Tuning a nanobody against excisionase DUF1233

The target is excisionase DUF1233, from Betaproteobacteria: MDDIVTLPVKWVRADAYCRLTGEPMEAVLKRAQDGIWAAGKHYKRTGPRTLWINLIEATKWVDQQPHVESSFPRGSKSGSGNTAAA

The starting binder is a nanobody (VHH): QVQLVESGGGMVQPGGSLRLSCAASGFTGRVHYESWVRRAPGKGPEWVSVINVKRGATSYADSVEGRFTISRDNAKNTLYLQMNSLKPEDTALYYCARLVSDGGEVTLYWGQGTQVTVSS

Predicted starting complex, target first:
Amino acid sequence: MDDIVTLPVKWVRADAYCRLTGEPMEAVLKRAQDGIWAAGKHYKRTGPRTLWINLIEATKWVDQQPHVESSFPRGSKSGSGNTAAA
Amino acid sequence: QVQLVESGGGMVQPGGSLRLSCAASGFTGRVHYESWVRRAPGKGPEWVSVINVKRGATSYADSVEGRFTISRDNAKNTLYLQMNSLKPEDTALYYCARLVSDGGEVTLYWGQGTQVTVSS
């Protein structure tokens, strides 16, 4: 059981991470570039074009970010951003 | 008491199909991901598939893409893996896993596994 926790389910390719989360790749790359995410913790590179994301640490990081209200250009829901989501 | 219980494993001939289930109970907090991981005899664990529970987005290992489908029934709190066109190399113990945040803690939970054997 313990060796499963340390193995591949934890690390996904960055493109899979973006597909799973809906985040753009440039946001992921910028967090790594700016040091917001730490190498060996949130991500690792195993080659010049091979970036892996730690799903556990990425999820912890997202869960710790403050909820930010915004207006969206996409439609009539824009006012609902002021209401706390359940 | 949190619990993940896999079922649906068994013996099947090459080319056959099985559907695995993973029933979850006792969880509090937010479920981020559910996944299937397999461990073949003499090998380390291999990631098979993952689903983002809120978004429904999925991803698959190259070795199973096009043959396996992950899905869930939210009303039953149950995860599925539909496995088609099974090959002998798919023989493994299959685990479901669940990534949950609760009270500021993010924890990965595992089931006990269900055996899938593909042979003549």
């Amino acid at each position: 059981m313990d060796d499963i926790v340390t193995l591949p389910v934890k690390w996904v390719r960055a493109d899979a991470y973006c597909r799973l989360t809906g985040e753009p790749m440039e946001a992921v790359l910028k967090r790594a570039q700016d040091g917001i995410w730490a190498a060996g913790k949130h991500y690792k590179r195993t080659g010049p074009r091979t970036l892996w994301i730690n799903l556990i640490e990425a999820t912890k990081w997202v869960d710790q970010q403050p909820h930010v209200e915004s207006s969206f250009p996409r439609g009539s829901k824009s006012g609902s951003g002021n209401t706390a989501a359940a | 008491q949190v619990q993940l219980v896999e079922s649906g494993g068994g013996m099947v001939q090459p080319g056959g199909s099985l559907r695995l289930s993973c029933a979850a109970s006792g969880f509090t907090g937010r479920v981020h991901y559910e996944s299937w991981v397999r461990r073949a005899p003499g090998k380390g664990p291999e990631w098979v598939s993952v689903i983002n529970v809120k978004r429904g987005a999925t991803s698959y290992a190259d070795s199973v893409e096009g043959r396996f489908t992950i899905s869930r029934d939210n009303a039953k709190n149950t995860l599925y893996l539909q496995m088609n066109s099974l090959k002998p190399e798919d023989t493994a113990l299959y685990y479901c896993a669940r990534l949950v945040s609760d009270g500021g803690e993010v924890t990965l939970y595992w089931g006990q596994g269900t055996q899938v054997t593909v042979s003549s």

The site combines the target's N-terminal stretch around V9, a helical patch around L20, and a helix carrying L55, I56 and T59. The nanobody's framework meets the first, its CDR2 loop covers the second, and CDR1 and CDR3 reach the third. Residues are numbered sequentially along each chain, without an antibody numbering scheme.

All structures here are computed, so read every binding effect as a prediction rather than a measurement. Each round makes one or two changes to the parent, meaning the best binder so far.

Round 1. The change is R55->H in CDR2, where the arginine hydrogen-bonds to the backbone of target L20 and rests against T21. Basically, it pushes predicted binding downward, and the parent stays. The variant has no reliable placement on the target, so its contacts are unknown. Histidine may be too short to reach that backbone.

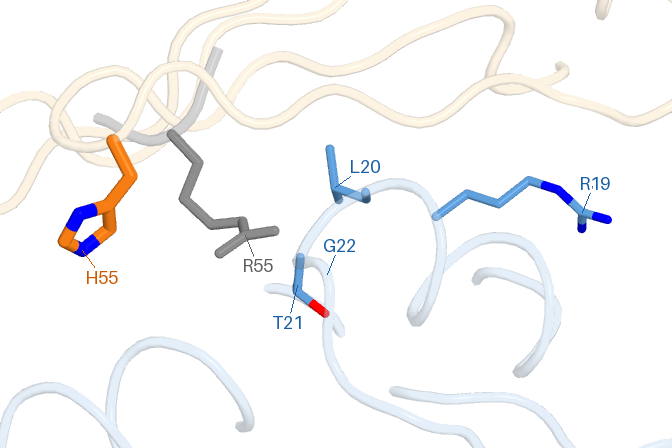
R55->H near target R19, L20, T21 and G22, with the old side chain gray, the new one orange and the target's residues blue. Each close-up shows one of several predicted models, with close polar atoms joined by dashes; the text counts only contacts that most of the models share.

Round 2. H32->L in CDR1 comes with V106->A in CDR3. Both old residues touch target T59, and the valine also meets K60. A quick pass on the pair: it seems to hurt predicted binding. The modelled arrangement is uncertain. Losing either a polar ring or some nonpolar bulk could loosen the fit against this helix.

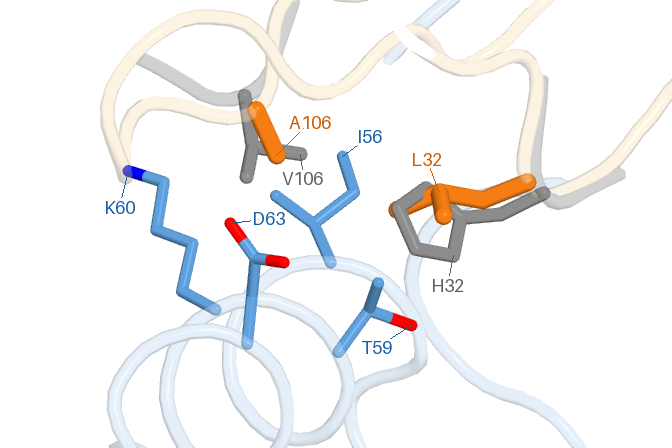
V106->A and H32->L beside target I56, T59, K60 and D63.

Round 3. Y33->S in CDR1 is paired with S59->G in CDR2. The tyrosine lies against target L20 and L55, and the serine against L20. Now, when it comes to these changes, predicted binding gets much worse. No dependable complex emerges. Both side chains shrink, which plausibly leaves the target's leucines poorly covered.

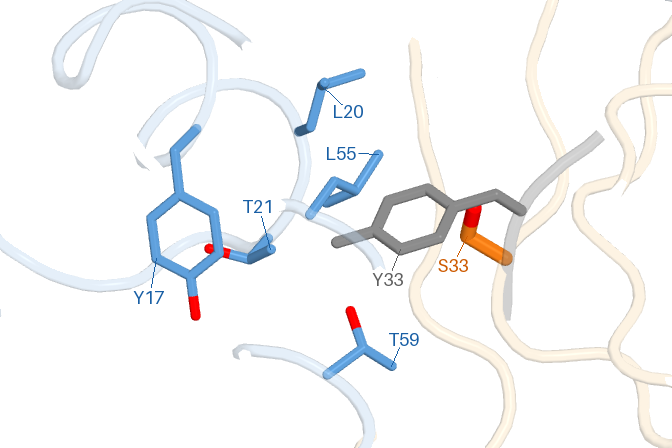
Y33->S with target Y17, L20, T21, L55 and T59.

Round 4. Y33->R replaces the ring touching target L20 and L55, while R55->S replaces the arginine at target T21 and the L20 backbone. Basically, the pair pushes predicted binding sharply downward. The new contacts cannot be trusted, but a charge among leucines and a lost hydrogen bond are both possible costs.

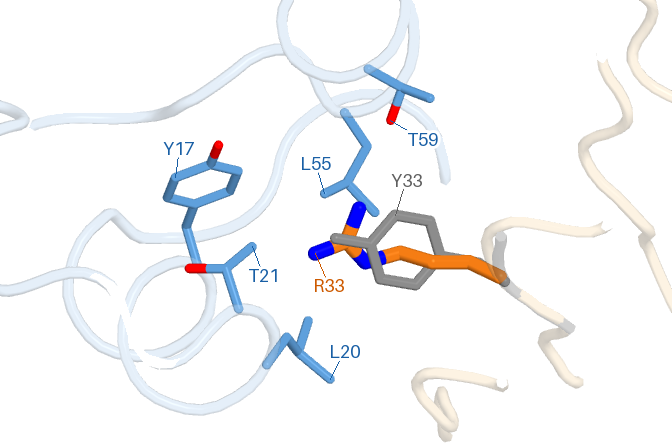
Y33->R, with the variant laid onto the parent's pose, near target L20, T21 and L55.

Round 5. V106->K alters the CDR3 valine that sits against target T59 and K60. A quick pass on this change: it seems to hurt predicted binding badly. The binder finds no convincing position. One possible reason is that a long, positive side chain is unwelcome beside the target's own K60.

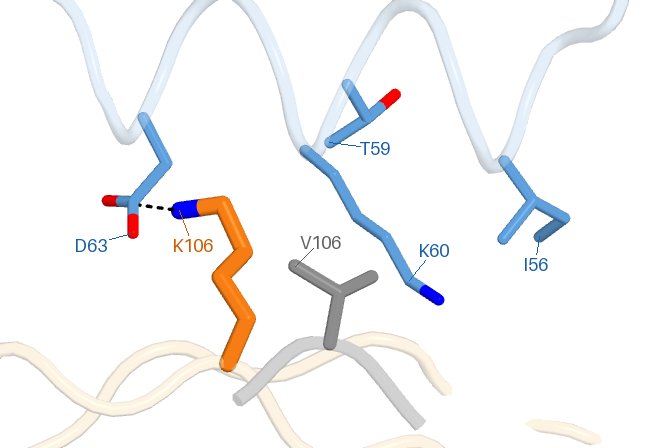
V106->K beside target I56, T59, K60 and D63.

Round 6. Y33->M comes with L108->F in CDR3. The tyrosine touches target L20 and L55, and the leucine touches target I56. When it comes to this pair, predicted binding gets better, and both changes enter the parent. The new residues keep the same partners. Elsewhere, binder D62 gains a salt bridge to target R13 and binder L99 reaches target L55, while binder W110 leaves target V5. A flexible methionine and a broad phenylalanine may fit this nonpolar surface better, though this round cannot separate them.

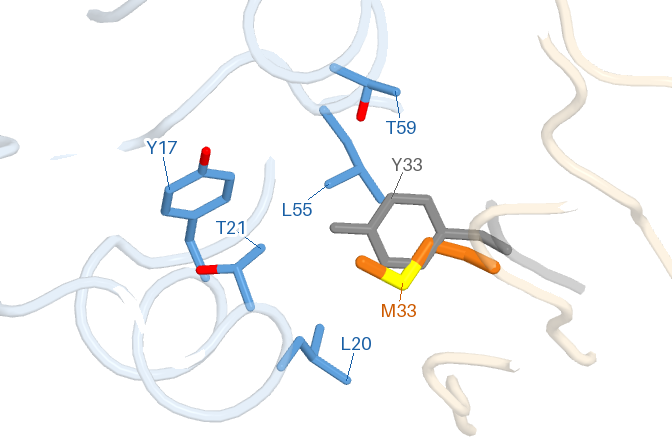
Y33->M among target Y17, L20, T21, L55 and T59.

Round 7. V50->L lengthens a CDR2 side chain that touches target L20. Basically, it pushes predicted binding upward, and it is carried forward. The leucine still meets L20. Binder R30 gains a salt bridge to target D63, binder W47 hydrogen-bonds to the backbone of target W11, and binder W110 regains target V5. The extra carbon may fill a little space and help the whole nanobody settle.

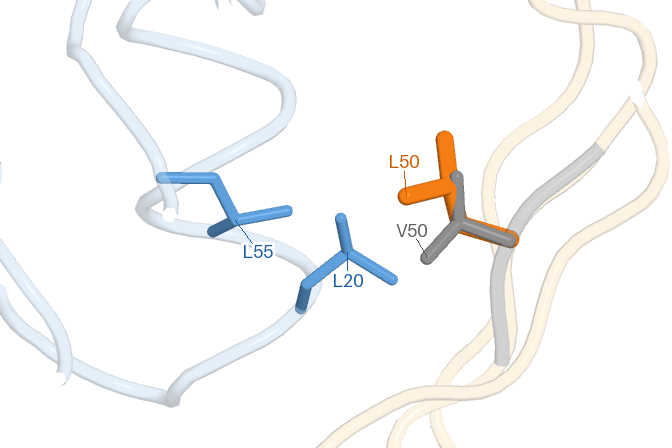
V50->L next to target L20 and L55.

Round 8. H32->D replaces a histidine that now touches target T59 and hydrogen-bonds to D63, and F108->L replaces the ring against target I56. A quick pass on the two: they seem to hurt predicted binding. The aspartate only grazes target T59, and the leucine only brushes V9 and I56. Framework contacts with target P8 and V5 also go. Repulsion from target D63 and looser packing could both contribute.

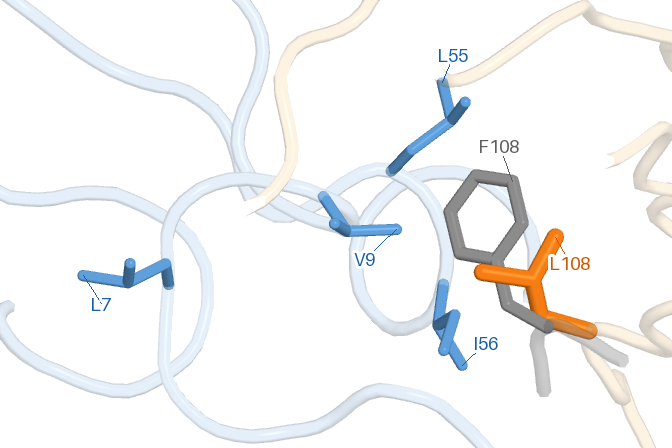
F108->L with target L7, V9, L55 and I56.

Round 9. F108->L is made alone, again replacing the ring on target I56. When it comes to this single change, predicted binding gets worse, so F108 stays. Leucine still touches I56, and the contacts show no obvious cause, though the larger ring may cover the surface more fully. The result suggests that phenylalanine contributes to the gain in round 6.

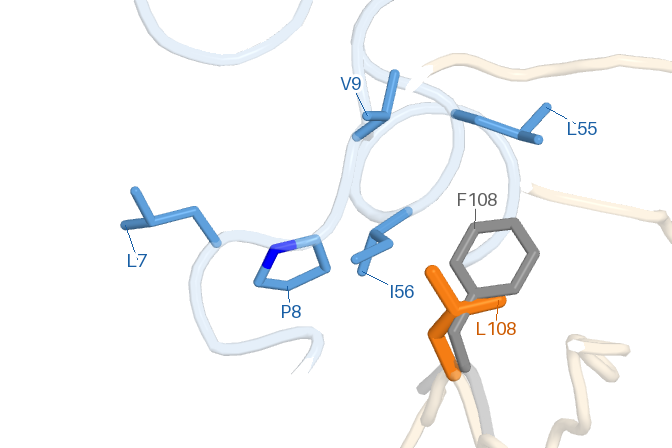
F108->L near target L7, P8, V9, L55 and I56.

Round 10. I51->L and A57->L both fall in CDR2, where the isoleucine skims target L20 and the alanine sits against it. Basically, the pair pushes predicted binding downward. Those contacts persist, but binder R55 shifts its hydrogen bond from the backbone of target L20 to that of T21, and binder M33 loses target L55. Added bulk may be nudging the loop out of place.

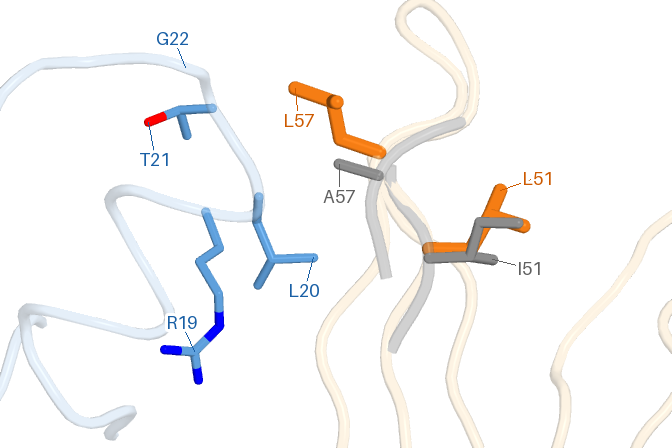
A57->L and I51->L beside target R19, L20, T21 and G22.

Round 11. S59->W replaces a serine touching target L20, and D102->S replaces a CDR3 aspartate with no consistent target contact. A quick pass on this pair: it seems to help predicted binding, and both changes join the parent. The tryptophan spreads across target A16, R19 and L20, while binder S102 still has no regular partner. The backbone of binder T58 gains a hydrogen bond to target R19, and binder W47 and Y95 meet target L55 and I4, respectively, although framework contacts with P8 and L7 are trimmed. The ring's wider coverage is a plausible explanation, but neither change is tested alone.

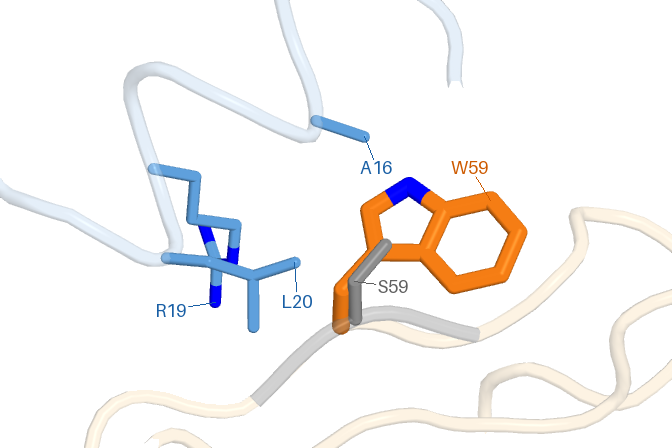
S59->W with target A16, R19 and L20.

Round 12. L50->W replaces the leucine on target L20, and T58->L alters the CDR2 residue whose backbone bonds to target R19. Now, with these changes, predicted binding gets much worse. The tryptophan reaches target V12, L20 and L55, but the new leucine loses the hydrogen bond. Binder V37 lets go of target V9, and binder W47 of target K10 and L55. The big ring may win its contacts by crowding out its neighbors, though the other change could share the blame.

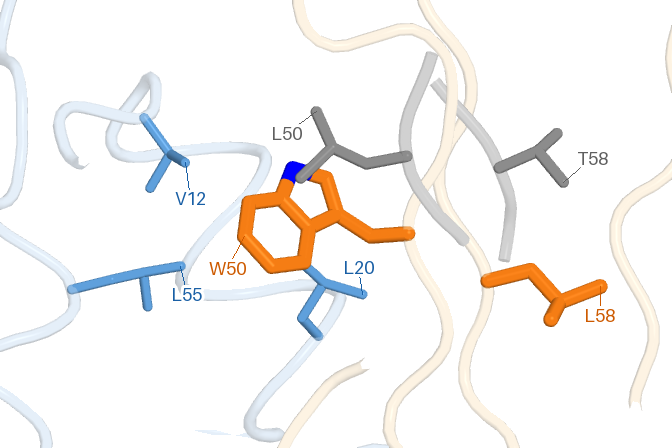
L50->W and T58->L with target V12, L20 and L55.

Round 13. T58->S removes a methyl group from the residue that bonds to target R19. Basically, it leaves predicted binding about where it was, and the parent keeps threonine. The hydrogen bond survives, while binder Y95 and W110 pick up target L7 and W110 loses target I4. Because the bond uses the binder's backbone, the methyl probably matters little.

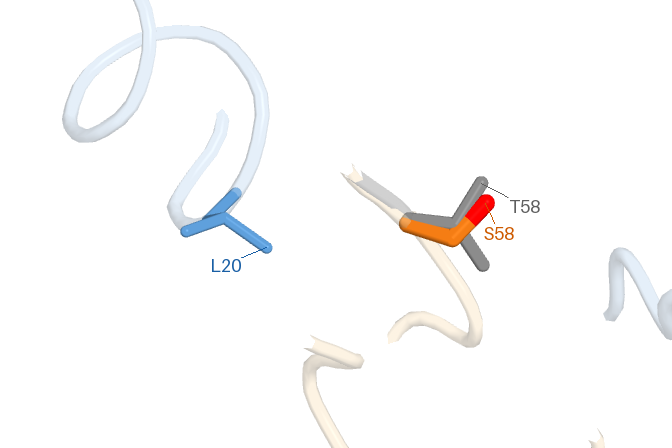
T58->S near target L20, with the parent laid onto the new pose.

Round 14. L99->Y alters a CDR3 leucine nestled against target L55, I56 and T59. A quick pass on this one: it seems to hurt predicted binding severely. Tyrosine keeps L55 and I56 but loses T59. Binder W47 also loses target L55, and binder F108 loses both L55 and I56. The longer aromatic side chain probably disrupts a closely fitted hydrophobic cluster.

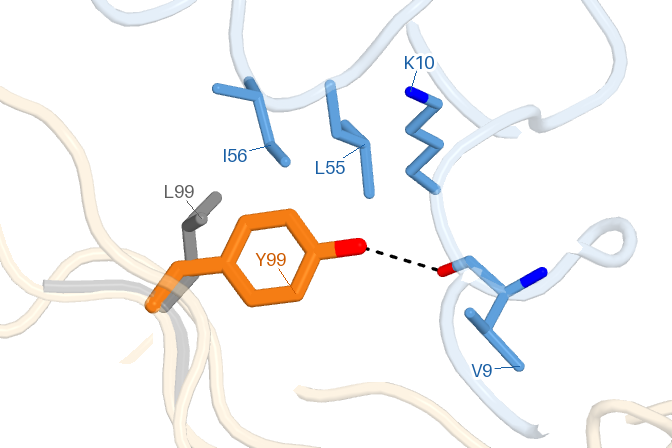
L99->Y near target V9, K10, L55 and I56, with the parent laid onto the new pose.

Round 15. I51->L is made by itself, at a position that only skims target L20. When it comes to this change, predicted binding stays roughly level, and the parent is kept. Leucine makes the same faint contact. Binder N52 gains packing against target L20, while binder R30 loses its salt bridge to target D63. This points to A57->L as the likelier problem in round 10, although the parent has changed since.

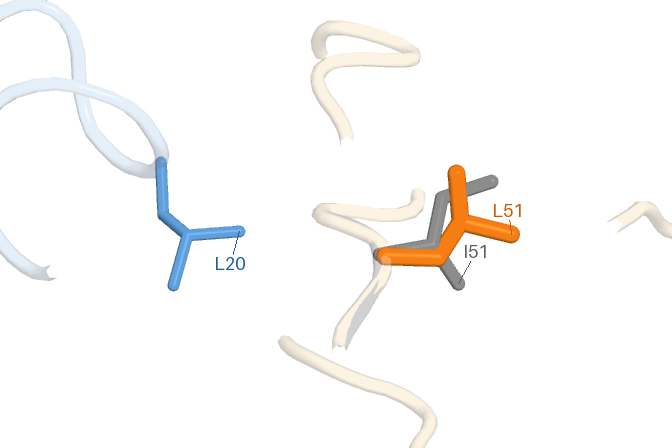
I51->L beside target L20.

Round 16. L99->H comes with V106->I. The leucine touches target L55, I56 and T59, and the valine touches I56, T59 and K60. Basically, the pair pushes predicted binding steeply downward. The complex is too uncertain to read contacts from. A polar ring in the hydrophobic cluster is a likely cost, and the larger isoleucine may add crowding.

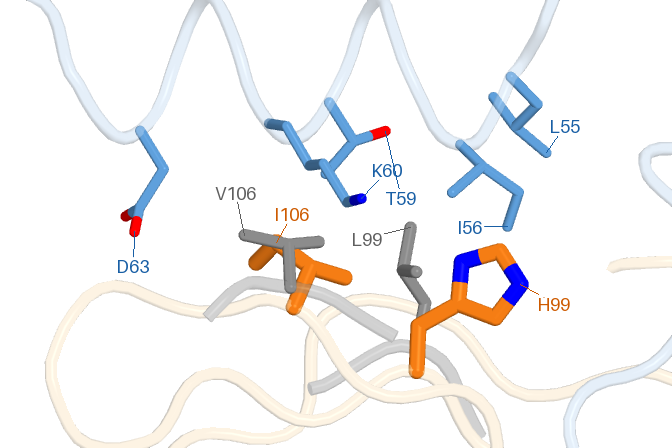
V106->I and L99->H along target L55, I56, T59, K60 and D63.

Round 17. L50->T and T58->F alter the leucine on target L20 and the threonine whose backbone bonds to target R19. A quick pass on the combination: it seems to hurt predicted binding a great deal. Both interactions remain, but binder V37 and P45 lose target V9, and binder W47 trades target K10 for P8. Binder F108 picks up V9. A small, polar threonine may cover L20 poorly, or the added ring may shift the binder.

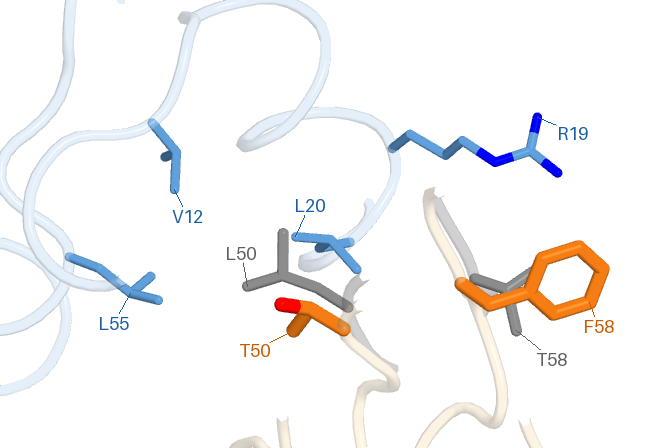
L50->T and T58->F with target V12, R19, L20 and L55.

Round 18. N52->P replaces a CDR2 asparagine that hydrogen-bonds to the backbone of target L20. Now, with proline here, predicted binding gets worse. Proline touches L20 but cannot donate a hydrogen bond. Binder R55 loses its hold on target L20 and T21, and binder A57 swaps its L20 contact for a backbone bond to target R19. The rigid ring probably reshapes the loop at a cost the new bond does not repay.

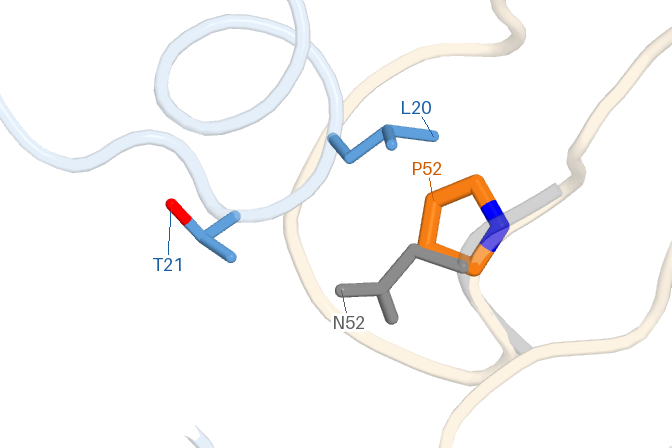
N52->P next to target L20 and T21.

Round 19. L99->N puts an amide in place of the leucine against target L55, I56 and T59. Basically, it pushes predicted binding far downward. Asparagine makes only glancing contact with L55 and I56, and binder W47 and F108 both lose target L55. Together with the tyrosine and histidine variants, this suggests that the position needs both leucine's shape and its nonpolar character.

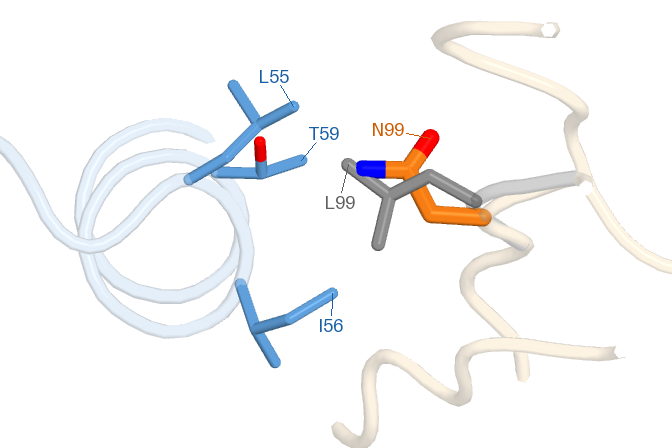
L99->N beside target L55, I56 and T59.

The best design is the parent made in round 11, carrying Y33->M, V50->L, S59->W, D102->S and L108->F. It is predicted to bind far better than the starting nanobody, and its interface is modelled with confidence.

Its sequence is: QVQLVESGGGMVQPGGSLRLSCAASGFTGRVHMESWVRRAPGKGPEWVSLINVKRGATWYADSVEGRFTISRDNAKNTLYLQMNSLKPEDTALYYCARLVSSGGEVTFYWGQGTQVTVSS

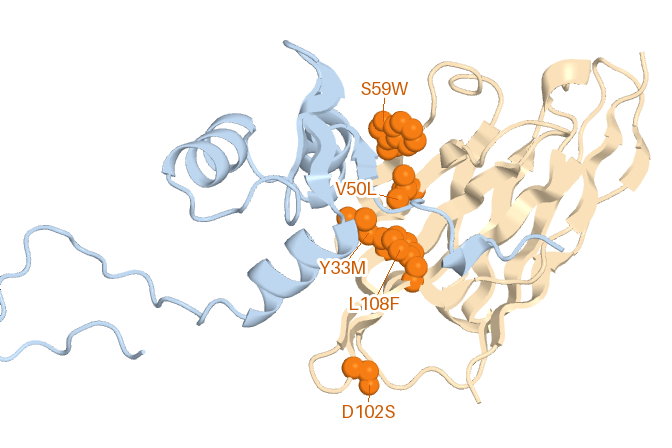
The whole final complex, with the target pale blue, the binder pale orange and the side chains that differ from the start as orange spheres.

So what does this target want from a binder? The predictions favor well-sized nonpolar side chains over its two helical patches. Around target L20, that means binder M33, L50, a small A57 and a broad W59, though the methionine and tryptophan are only ever introduced alongside other changes. Along target L55, I56 and T59, it means leucine at binder position 99, phenylalanine at 108 and valine at 106. The framework residues V37, P45, W47, Y95 and W110 cover the target's N-terminal stretch. They are never varied, but several of the largest predicted losses coincide with W47 losing contact.

The favored design also keeps polar links around that core. Binder N52 and R55 hydrogen-bond to the backbone of target L20, and the backbone of binder T58 bonds to target R19. Binder R30, H32 and S101 engage target D63, and binder R39 pairs with target D2. Conservative changes at binder positions 51 and 58 appear to be tolerated.

The predictions argue against polar or bulky aromatic residues at binder position 99, lysine at 106, proline at 52, histidine at 55 and a return to leucine at 108. With less certainty, since the evidence comes from paired changes, they also disfavor serine or arginine at 33, leucine or aspartate at 32, tryptophan or threonine at 50, and leucine at 57. Overall, they favor added bulk where it covers more of the target without dislodging the neighbors that hold L20, L55 and I56.